Researcher: The target is a ribosome recycling factor domain-containing protein from an uncultured bacterium: MIRLSIPALTEERRKELVKVLNNKAEEGRIALRNVREDALKEVQNMEKEGLISEDDKFRAKEKLQGVIDEYNKKVEEIREKKEKDIMTV

The starting design is an 89-residue minibinder: MEEEDEERAEEEFLREAEEFEREVEELADQESNELSGSDTLRIPVKVIKAILRMLIEILEARGVGAKAARKLISSFREILRKIFDSFFR

Backbone model:
Amino acid sequence: MIRLSIPALTEERRKELVKVLNNKAEEGRIALRNVREDALKEVQNMEKEGLISEDDKFRAKEKLQGVIDEYNKKVEEIREKKEKDIMTV
Amino acid sequence: MEEEDEERAEEEFLREAEEFEREVEELADQESNELSGSDTLRIPVKVIKAILRMLIEILEARGVGAKAARKLISSFREILRKIFDSFFR
């Protein structure tokens, strides 16, 4: 029977693209986690060496987390937008 | 001289990061409808730039000078290099 149409193949392709999208978003989140860890190490080193105060360290760690949270949100926003684009023709 | 070398190194790092960011954006524009990792790689670079600027501002507010800022910039140059390696290799 030749009732199978291109839309059915397109839908399977769309699901595959969403899987790739989710993998790429996870790669981005992993990269952000690694950057956070490296930056936290530098903040702690600066305080240990006496370059900044303990109060400066706590403020820097708070701002660092805020920047990381902001960009994790942007990764998810990009993922959601691209998923919608893929699933809605 | 040392302070000016440090400011020059910071400016060179920021310029390098901006050029890498632009190169990633150009690659993303050339990609097909398939999703790529270029958006997810660009975001970590922006985070690295934001964090470095925040930490430099803290050091400047403390009057902590050339050696500390140069060491911090060198550490962040290494972080940026890791991003380059993961994207271009």

Where does it sit?

Modeller: Its second and third helices lie against a helical face of the target. The second covers target residues including Leu32, Val35, Leu64 and Tyr71, while the third meets the target's acidic Asp38, Glu42 and Glu49. All structures and binding changes here are computed, not measured in the lab.

Researcher: The first candidate changes binder isoleucine 43 to alanine, isoleucine 58 to serine, lysine 71 to isoleucine and lysine 82 to tyrosine. Ile43 touches target Leu32, Tyr71 and Val75, and Ile58 target Asp56 and Ala60. The lysines pair with target Glu49 and Asp38, respectively.

Modeller: Predicted affinity falls sharply, and the binder has no reliable placement. Shrinking two hydrophobic side chains while removing two salt bridges probably costs too much, though no single swap can be blamed.

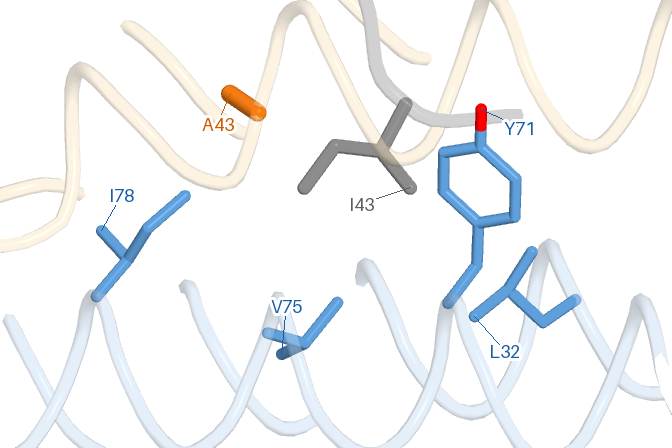
Isoleucine 43 to alanine, overlaid on the earlier pose, with the old side chain gray, the new one orange, and target Leu32, Tyr71, Val75 and Ile78 blue. The close-ups each come from a single predicted structure, whose polar contacts are dashed; the description keeps to bonds found in a majority of the models.

Researcher: What about glutamate 34 to aspartate, glycine 37 to arginine, leucine 55 to glutamate and leucine 72 to isoleucine? The first two are loop residues without lasting target contacts. Leu55 rests on target Val43, and Leu72 on target Glu42.

Modeller: The set is computed to be strongly unfavorable, with no clear pose. Putting a charge at a hydrophobic contact, position 55, is one plausible cause.

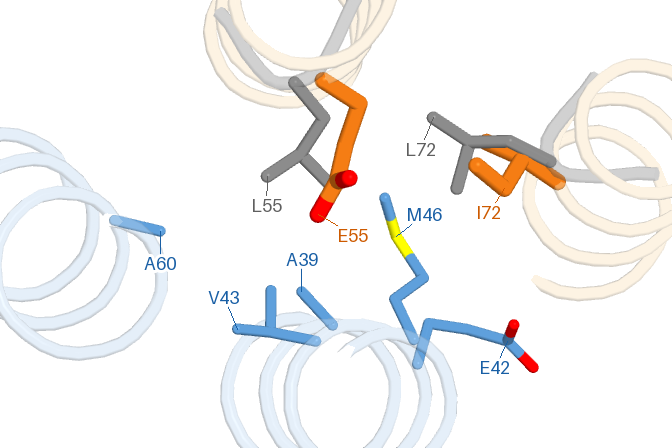
Leucine 55 to glutamate and leucine 72 to isoleucine, near target Glu42, Val43 and Met46.

Researcher: And isoleucine 79 to tyrosine alone? This third-helix residue lies against target Asp38.

Modeller: Predicted affinity drops steeply. The new contacts are uncertain, but the ring may be too bulky for the space between the helices.

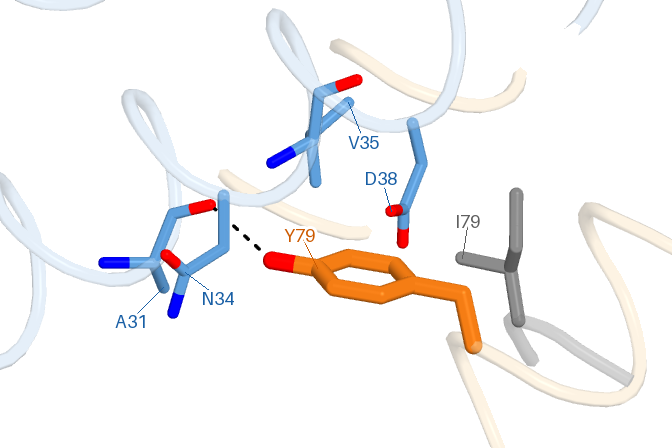
Isoleucine 79 to tyrosine, beside target Asn34, Val35 and Asp38.

Researcher: In the binder's second helix, Met54 touches target Lys63. What does methionine 54 to arginine do?

Modeller: It is computed to be highly unfavorable, leaving no dependable pose. Arginine would bring a positive charge close to that lysine, so repulsion is a reasonable guess.

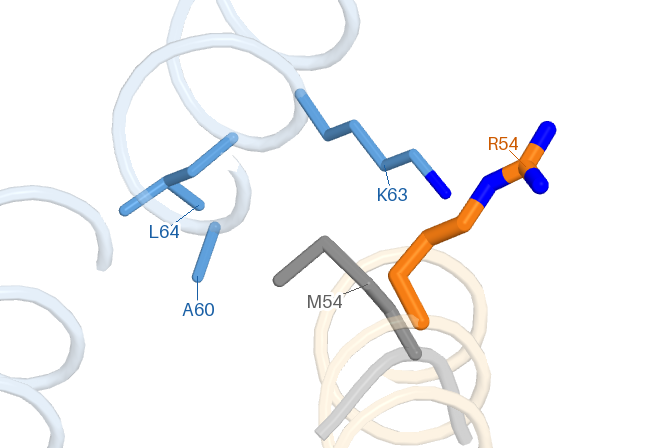
Methionine 54 to arginine, with target Ala60, Lys63 and Leu64.

Researcher: How about phenylalanine 76 to leucine, where the third helix meets target Glu42?

Modeller: Predicted affinity falls, and the placement becomes uncertain. Leucine is still hydrophobic, which suggests that the ring's size or flat shape matters.

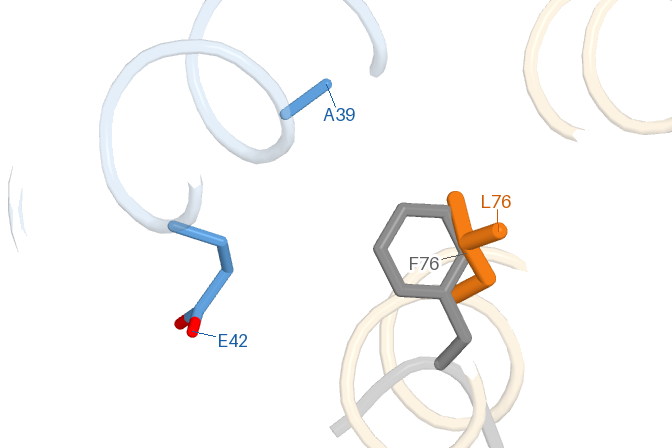
Phenylalanine 76 to leucine, near target Ala39 and Glu42.

Researcher: Binder Val64, in the loop between those helices, touches target Leu51. What happens with valine 64 to isoleucine?

Modeller: The swap is computed to be unfavorable. No trustworthy pose emerges, and the contacts don't explain why one extra carbon matters.

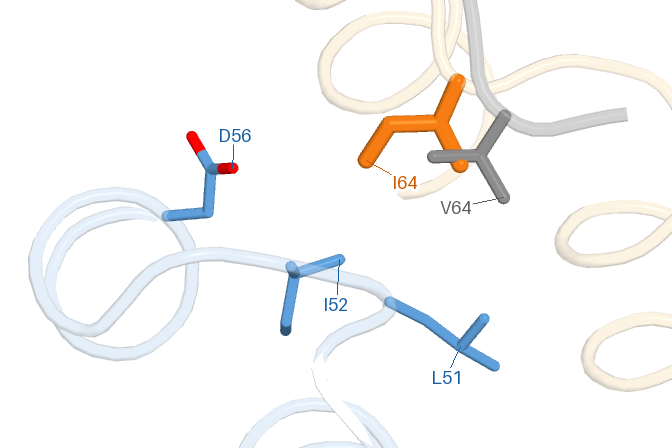
Valine 64 to isoleucine, with target Leu51, Ile52 and Asp56.

Researcher: Take lysine 71 to histidine, at the salt bridge to target Glu49.

Modeller: Predicted affinity goes down, with no settled arrangement. Histidine is shorter and mostly uncharged at neutral pH, so it probably cannot maintain that pairing.

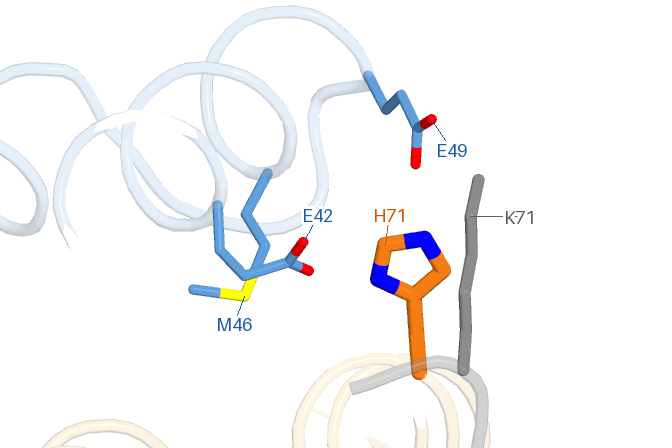
Lysine 71 to histidine, beside target Glu42, Met46 and Glu49.

Researcher: Another candidate combines glutamate 34 to threonine, leucine 35 to glutamine, alanine 68 to valine and phenylalanine 76 to methionine. The first two, in a loop, have no regular target partner. Ala68 touches target Leu51, and Phe76 target Glu42.

Modeller: There is a large fall in predicted affinity and no reliable pose. Losing the ring may contribute, as with leucine there, but the effects aren't separated. The starting design remains the incumbent.

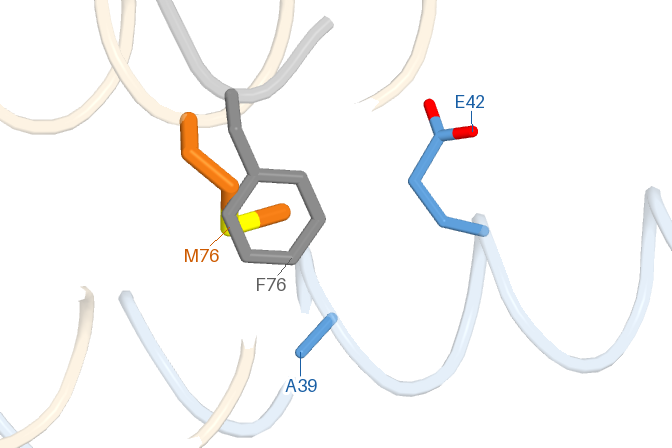
Phenylalanine 76 to methionine, with target Ala39 and Glu42.

Researcher: What about valine 47 to alanine? This second-helix valine lies against target Leu32 and Tyr71.

Modeller: Predicted affinity rises sharply, making this the incumbent. Ala47 keeps only target Tyr71, but binder Pro44 picks up target Leu32, and binder Thr40 hydrogen-bonds to the backbone of target Lys24. Binder Ile51 trades target Ala39 for Val67. The smaller side chain seems to let the whole helix settle into a better fit.

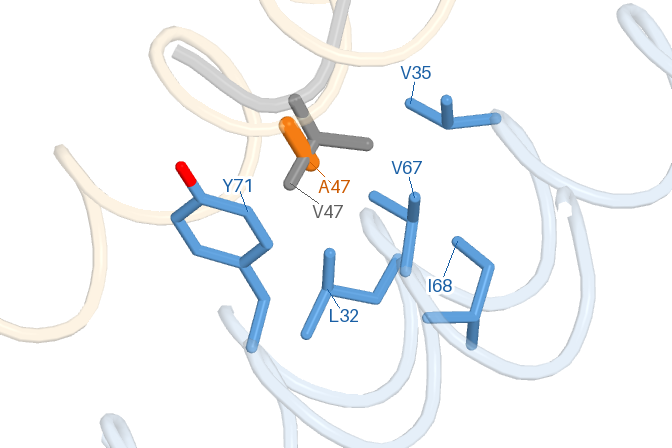
Valine 47 to alanine, among target Leu32, Val67 and Tyr71.

Researcher: With Ala47 carried forward, consider arginine 62 to methionine. The arginine rests against target Asp56 and forms a salt bridge with it.

Modeller: That is computed to be very unfavorable, and the binder's position is unresolved. Methionine offers a long side chain without charge, so the ionic pairing is probably what counts.

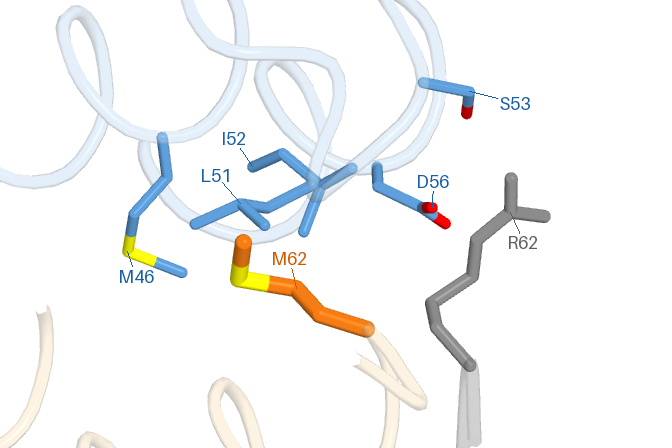
Arginine 62 to methionine, overlaid on the earlier pose, near target Leu51, Ser53 and Asp56.

Researcher: And isoleucine 48 to tyrosine, where the second helix contacts target Val35?

Modeller: Predicted affinity falls a long way. Without a credible pose, I can only infer that a large ring with a polar tip fits poorly against that valine.

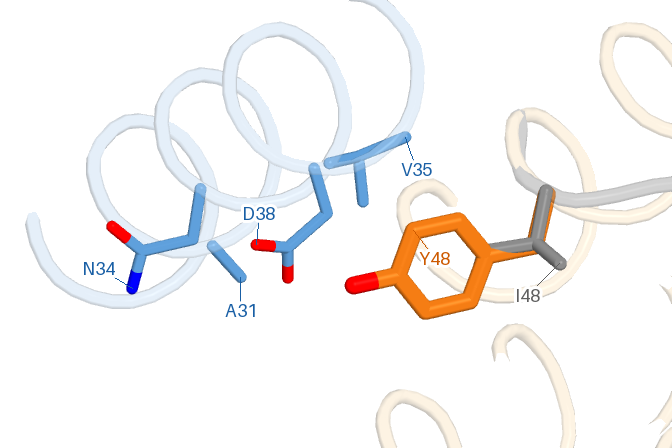
Isoleucine 48 to tyrosine, with target Ala31, Val35 and Asp38.

Researcher: Now take lysine 46 to tryptophan, methionine 54 to alanine, arginine 70 to phenylalanine and lysine 71 to arginine. Lys46 touches target Tyr71, Met54 touches target Lys63 and Leu64, Arg70 has no persistent target contact, and Lys71 pairs with target Glu49.

Modeller: Together they are computed to be favorable, and all four join the incumbent. Binder Arg71 bridges both target Glu42 and Glu49. Trp46 stays on target Tyr71, Ala54 keeps target Lys63, and Phe70 finds no steady partner. Binder Leu55 also gains target Ala60. Arginine's broad charged group may suit the neighboring acids, and tryptophan may offer the tyrosine more surface, but neither effect is isolated.

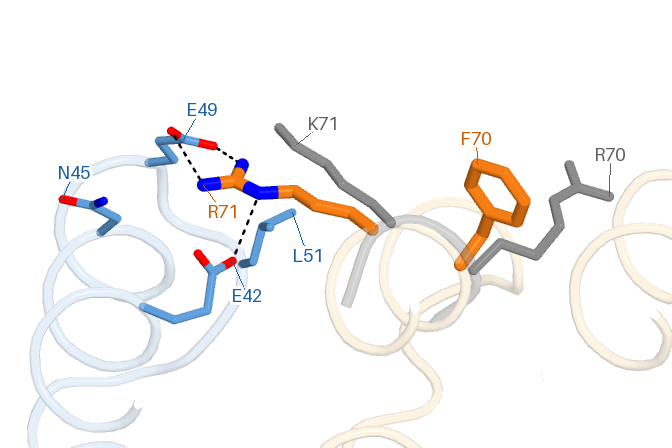
Lysine 71 to arginine and arginine 70 to phenylalanine, with target Glu42, Glu49 and Leu51.

Researcher: What of leucine 41 to isoleucine, alanine 68 to serine, leucine 72 to valine and isoleucine 79 to valine? Leu41 only grazes target Lys24, Glu27 and Gly28. Ala68 meets target Leu51, Leu72 now target Met46, and Ile79 target Val35 and Asp38.

Modeller: Predicted affinity drops heavily, with no definite placement. Trimming two hydrophobic contacts on the third helix could loosen its fit, although any of the swaps may contribute.

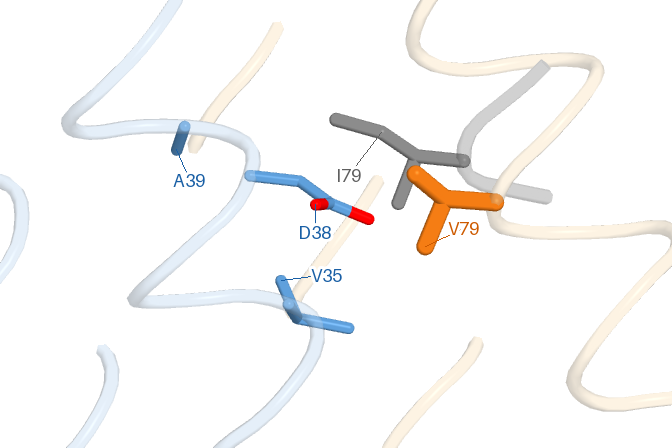
Isoleucine 79 to valine, beside target Val35, Asp38 and Ala39.

Researcher: Binder Ile51 sits among target Leu64, Val67 and Ile68. How does isoleucine 51 to phenylalanine fare?

Modeller: It is computed to be strongly unfavorable, and no convincing pose remains. That hydrophobic patch probably accommodates a branched side chain but lacks room for a rigid ring.

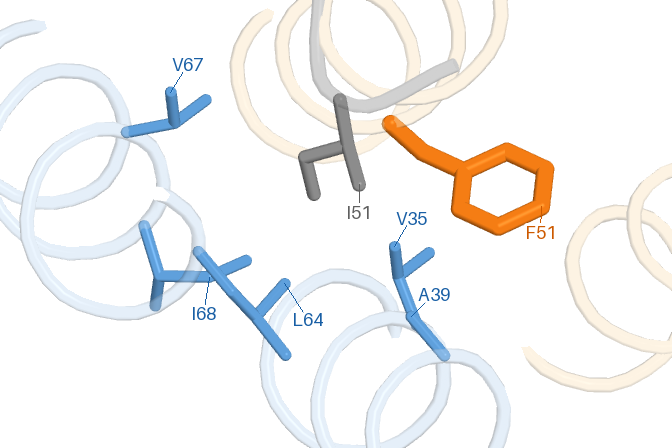
Isoleucine 51 to phenylalanine, overlaid on the earlier pose, with target Leu64, Val67 and Ile68.

Researcher: Consider aspartate 39 to glutamate, isoleucine 43 to valine, alanine 47 to proline and glycine 65 to glutamate. Asp39 pairs with the target's Lys82. Ile43 touches target Tyr71, Lys74, Val75 and Ile78, Ala47 touches target Tyr71, and the loop glycine has no stable contact.

Modeller: The loss in predicted affinity is large, and the pose is indeterminate. Proline is a natural suspect, since it lacks the backbone hydrogen bond donor needed within a helix.

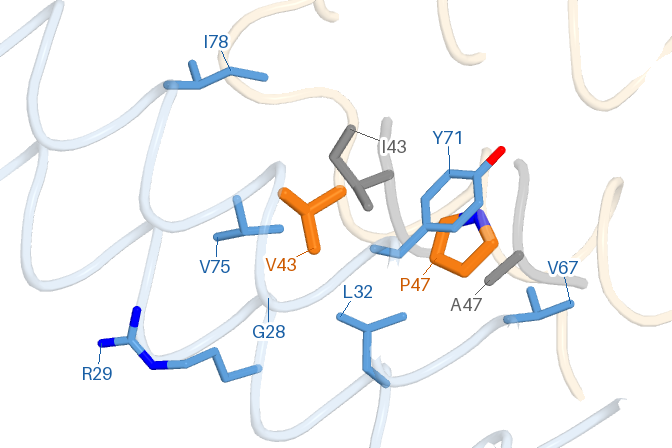
Isoleucine 43 to valine and alanine 47 to proline, near target Leu32, Tyr71 and Val75.

Researcher: What does aspartate 39 to glutamate do alone, at that salt bridge to target Lys82?

Modeller: Predicted affinity is essentially unchanged, so the incumbent stays. Glu39 keeps the bridge and adds packing against target Ile78 and Lys82, without evident benefit. Either acid seems to serve.

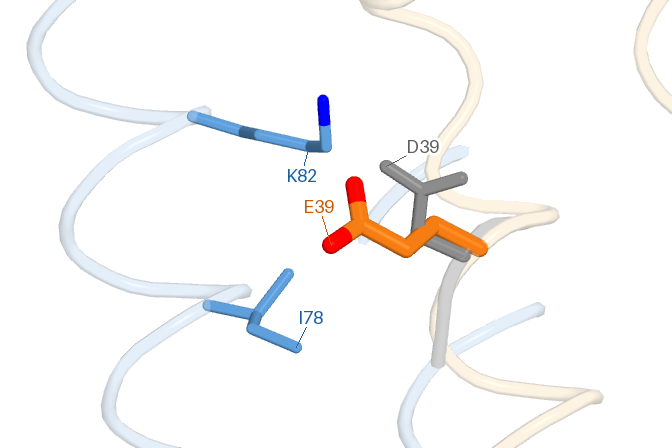
Aspartate 39 to glutamate, with target Ile78 and Lys82.

Researcher: And isoleucine 43 to valine alone, against target Tyr71, Lys74, Val75 and Ile78?

Modeller: It is computed to be about neutral and isn't kept. Val43 loses target Ile78 while binder Trp46 gains target Lys74, perhaps compensating. These two neutral swaps point toward Pro47, Glu65 or a combined effect as the cause of their group's loss.

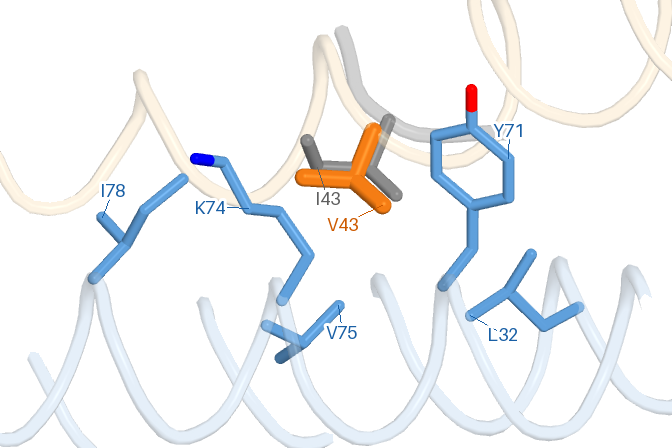
Isoleucine 43 to valine, among target Tyr71, Lys74, Val75 and Ile78.

Researcher: How about threonine 40 to isoleucine? Early in the second helix, the threonine hydrogen-bonds to the backbone of target Lys24 and touches target Ile78.

Modeller: Predicted affinity rises, and the swap is kept. Ile40 gives up the hydrogen bond but nestles against target Ala25, Val75 and Ile78, while binder Pro44 loses target Leu32. Covering this hydrophobic patch apparently outweighs both losses.

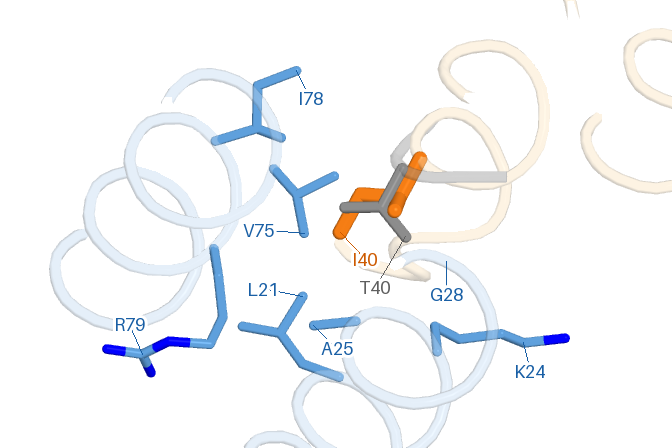
Threonine 40 to isoleucine, with target Lys24, Ala25, Val75 and Ile78.

Researcher: Which design comes out best overall?

Modeller: This one, with predicted affinity far above the start: MEEEDEERAEEEFLREAEEFEREVEELADQESNELSGSDILRIPVWAIKAILRALIEILEARGVGAKAAFRLISSFREILRKIFDSFFR

It carries threonine 40 to isoleucine, lysine 46 to tryptophan, valine 47 to alanine, methionine 54 to alanine, arginine 70 to phenylalanine and lysine 71 to arginine.

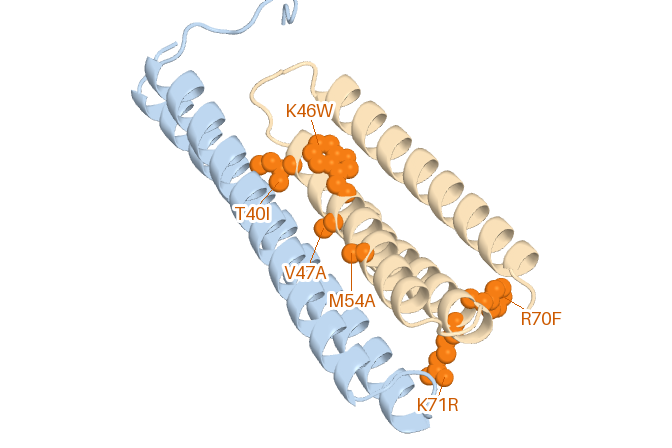
The whole final complex, with the target pale blue, the binder pale orange and side chains that differ from the start as orange spheres.

Researcher: So what does this target want from a binder?

Modeller: The predictions favor a closely fitted hydrophobic core. On the binder, that means isoleucine at 40, isoleucine or valine at 43, a small alanine at 47 against target Tyr71, isoleucines at 48, 51 and 79, and phenylalanine at 76. Around it they favor positive charges, with binder Arg62 facing target Asp56 and binder Arg71 facing target Glu42 and Glu49. Binder Lys82 also retains its bridge to target Asp38. The binder's Trp46, Ala54, Phe70 and Arg71 are supported only as a group.

They disfavor aromatic rings at binder positions 48, 51 and 79, arginine at 54 beside target Lys63, and loss of charge at 62 or 71. Glutamate at 55 and proline at 47 also look risky, though each appears only alongside other swaps.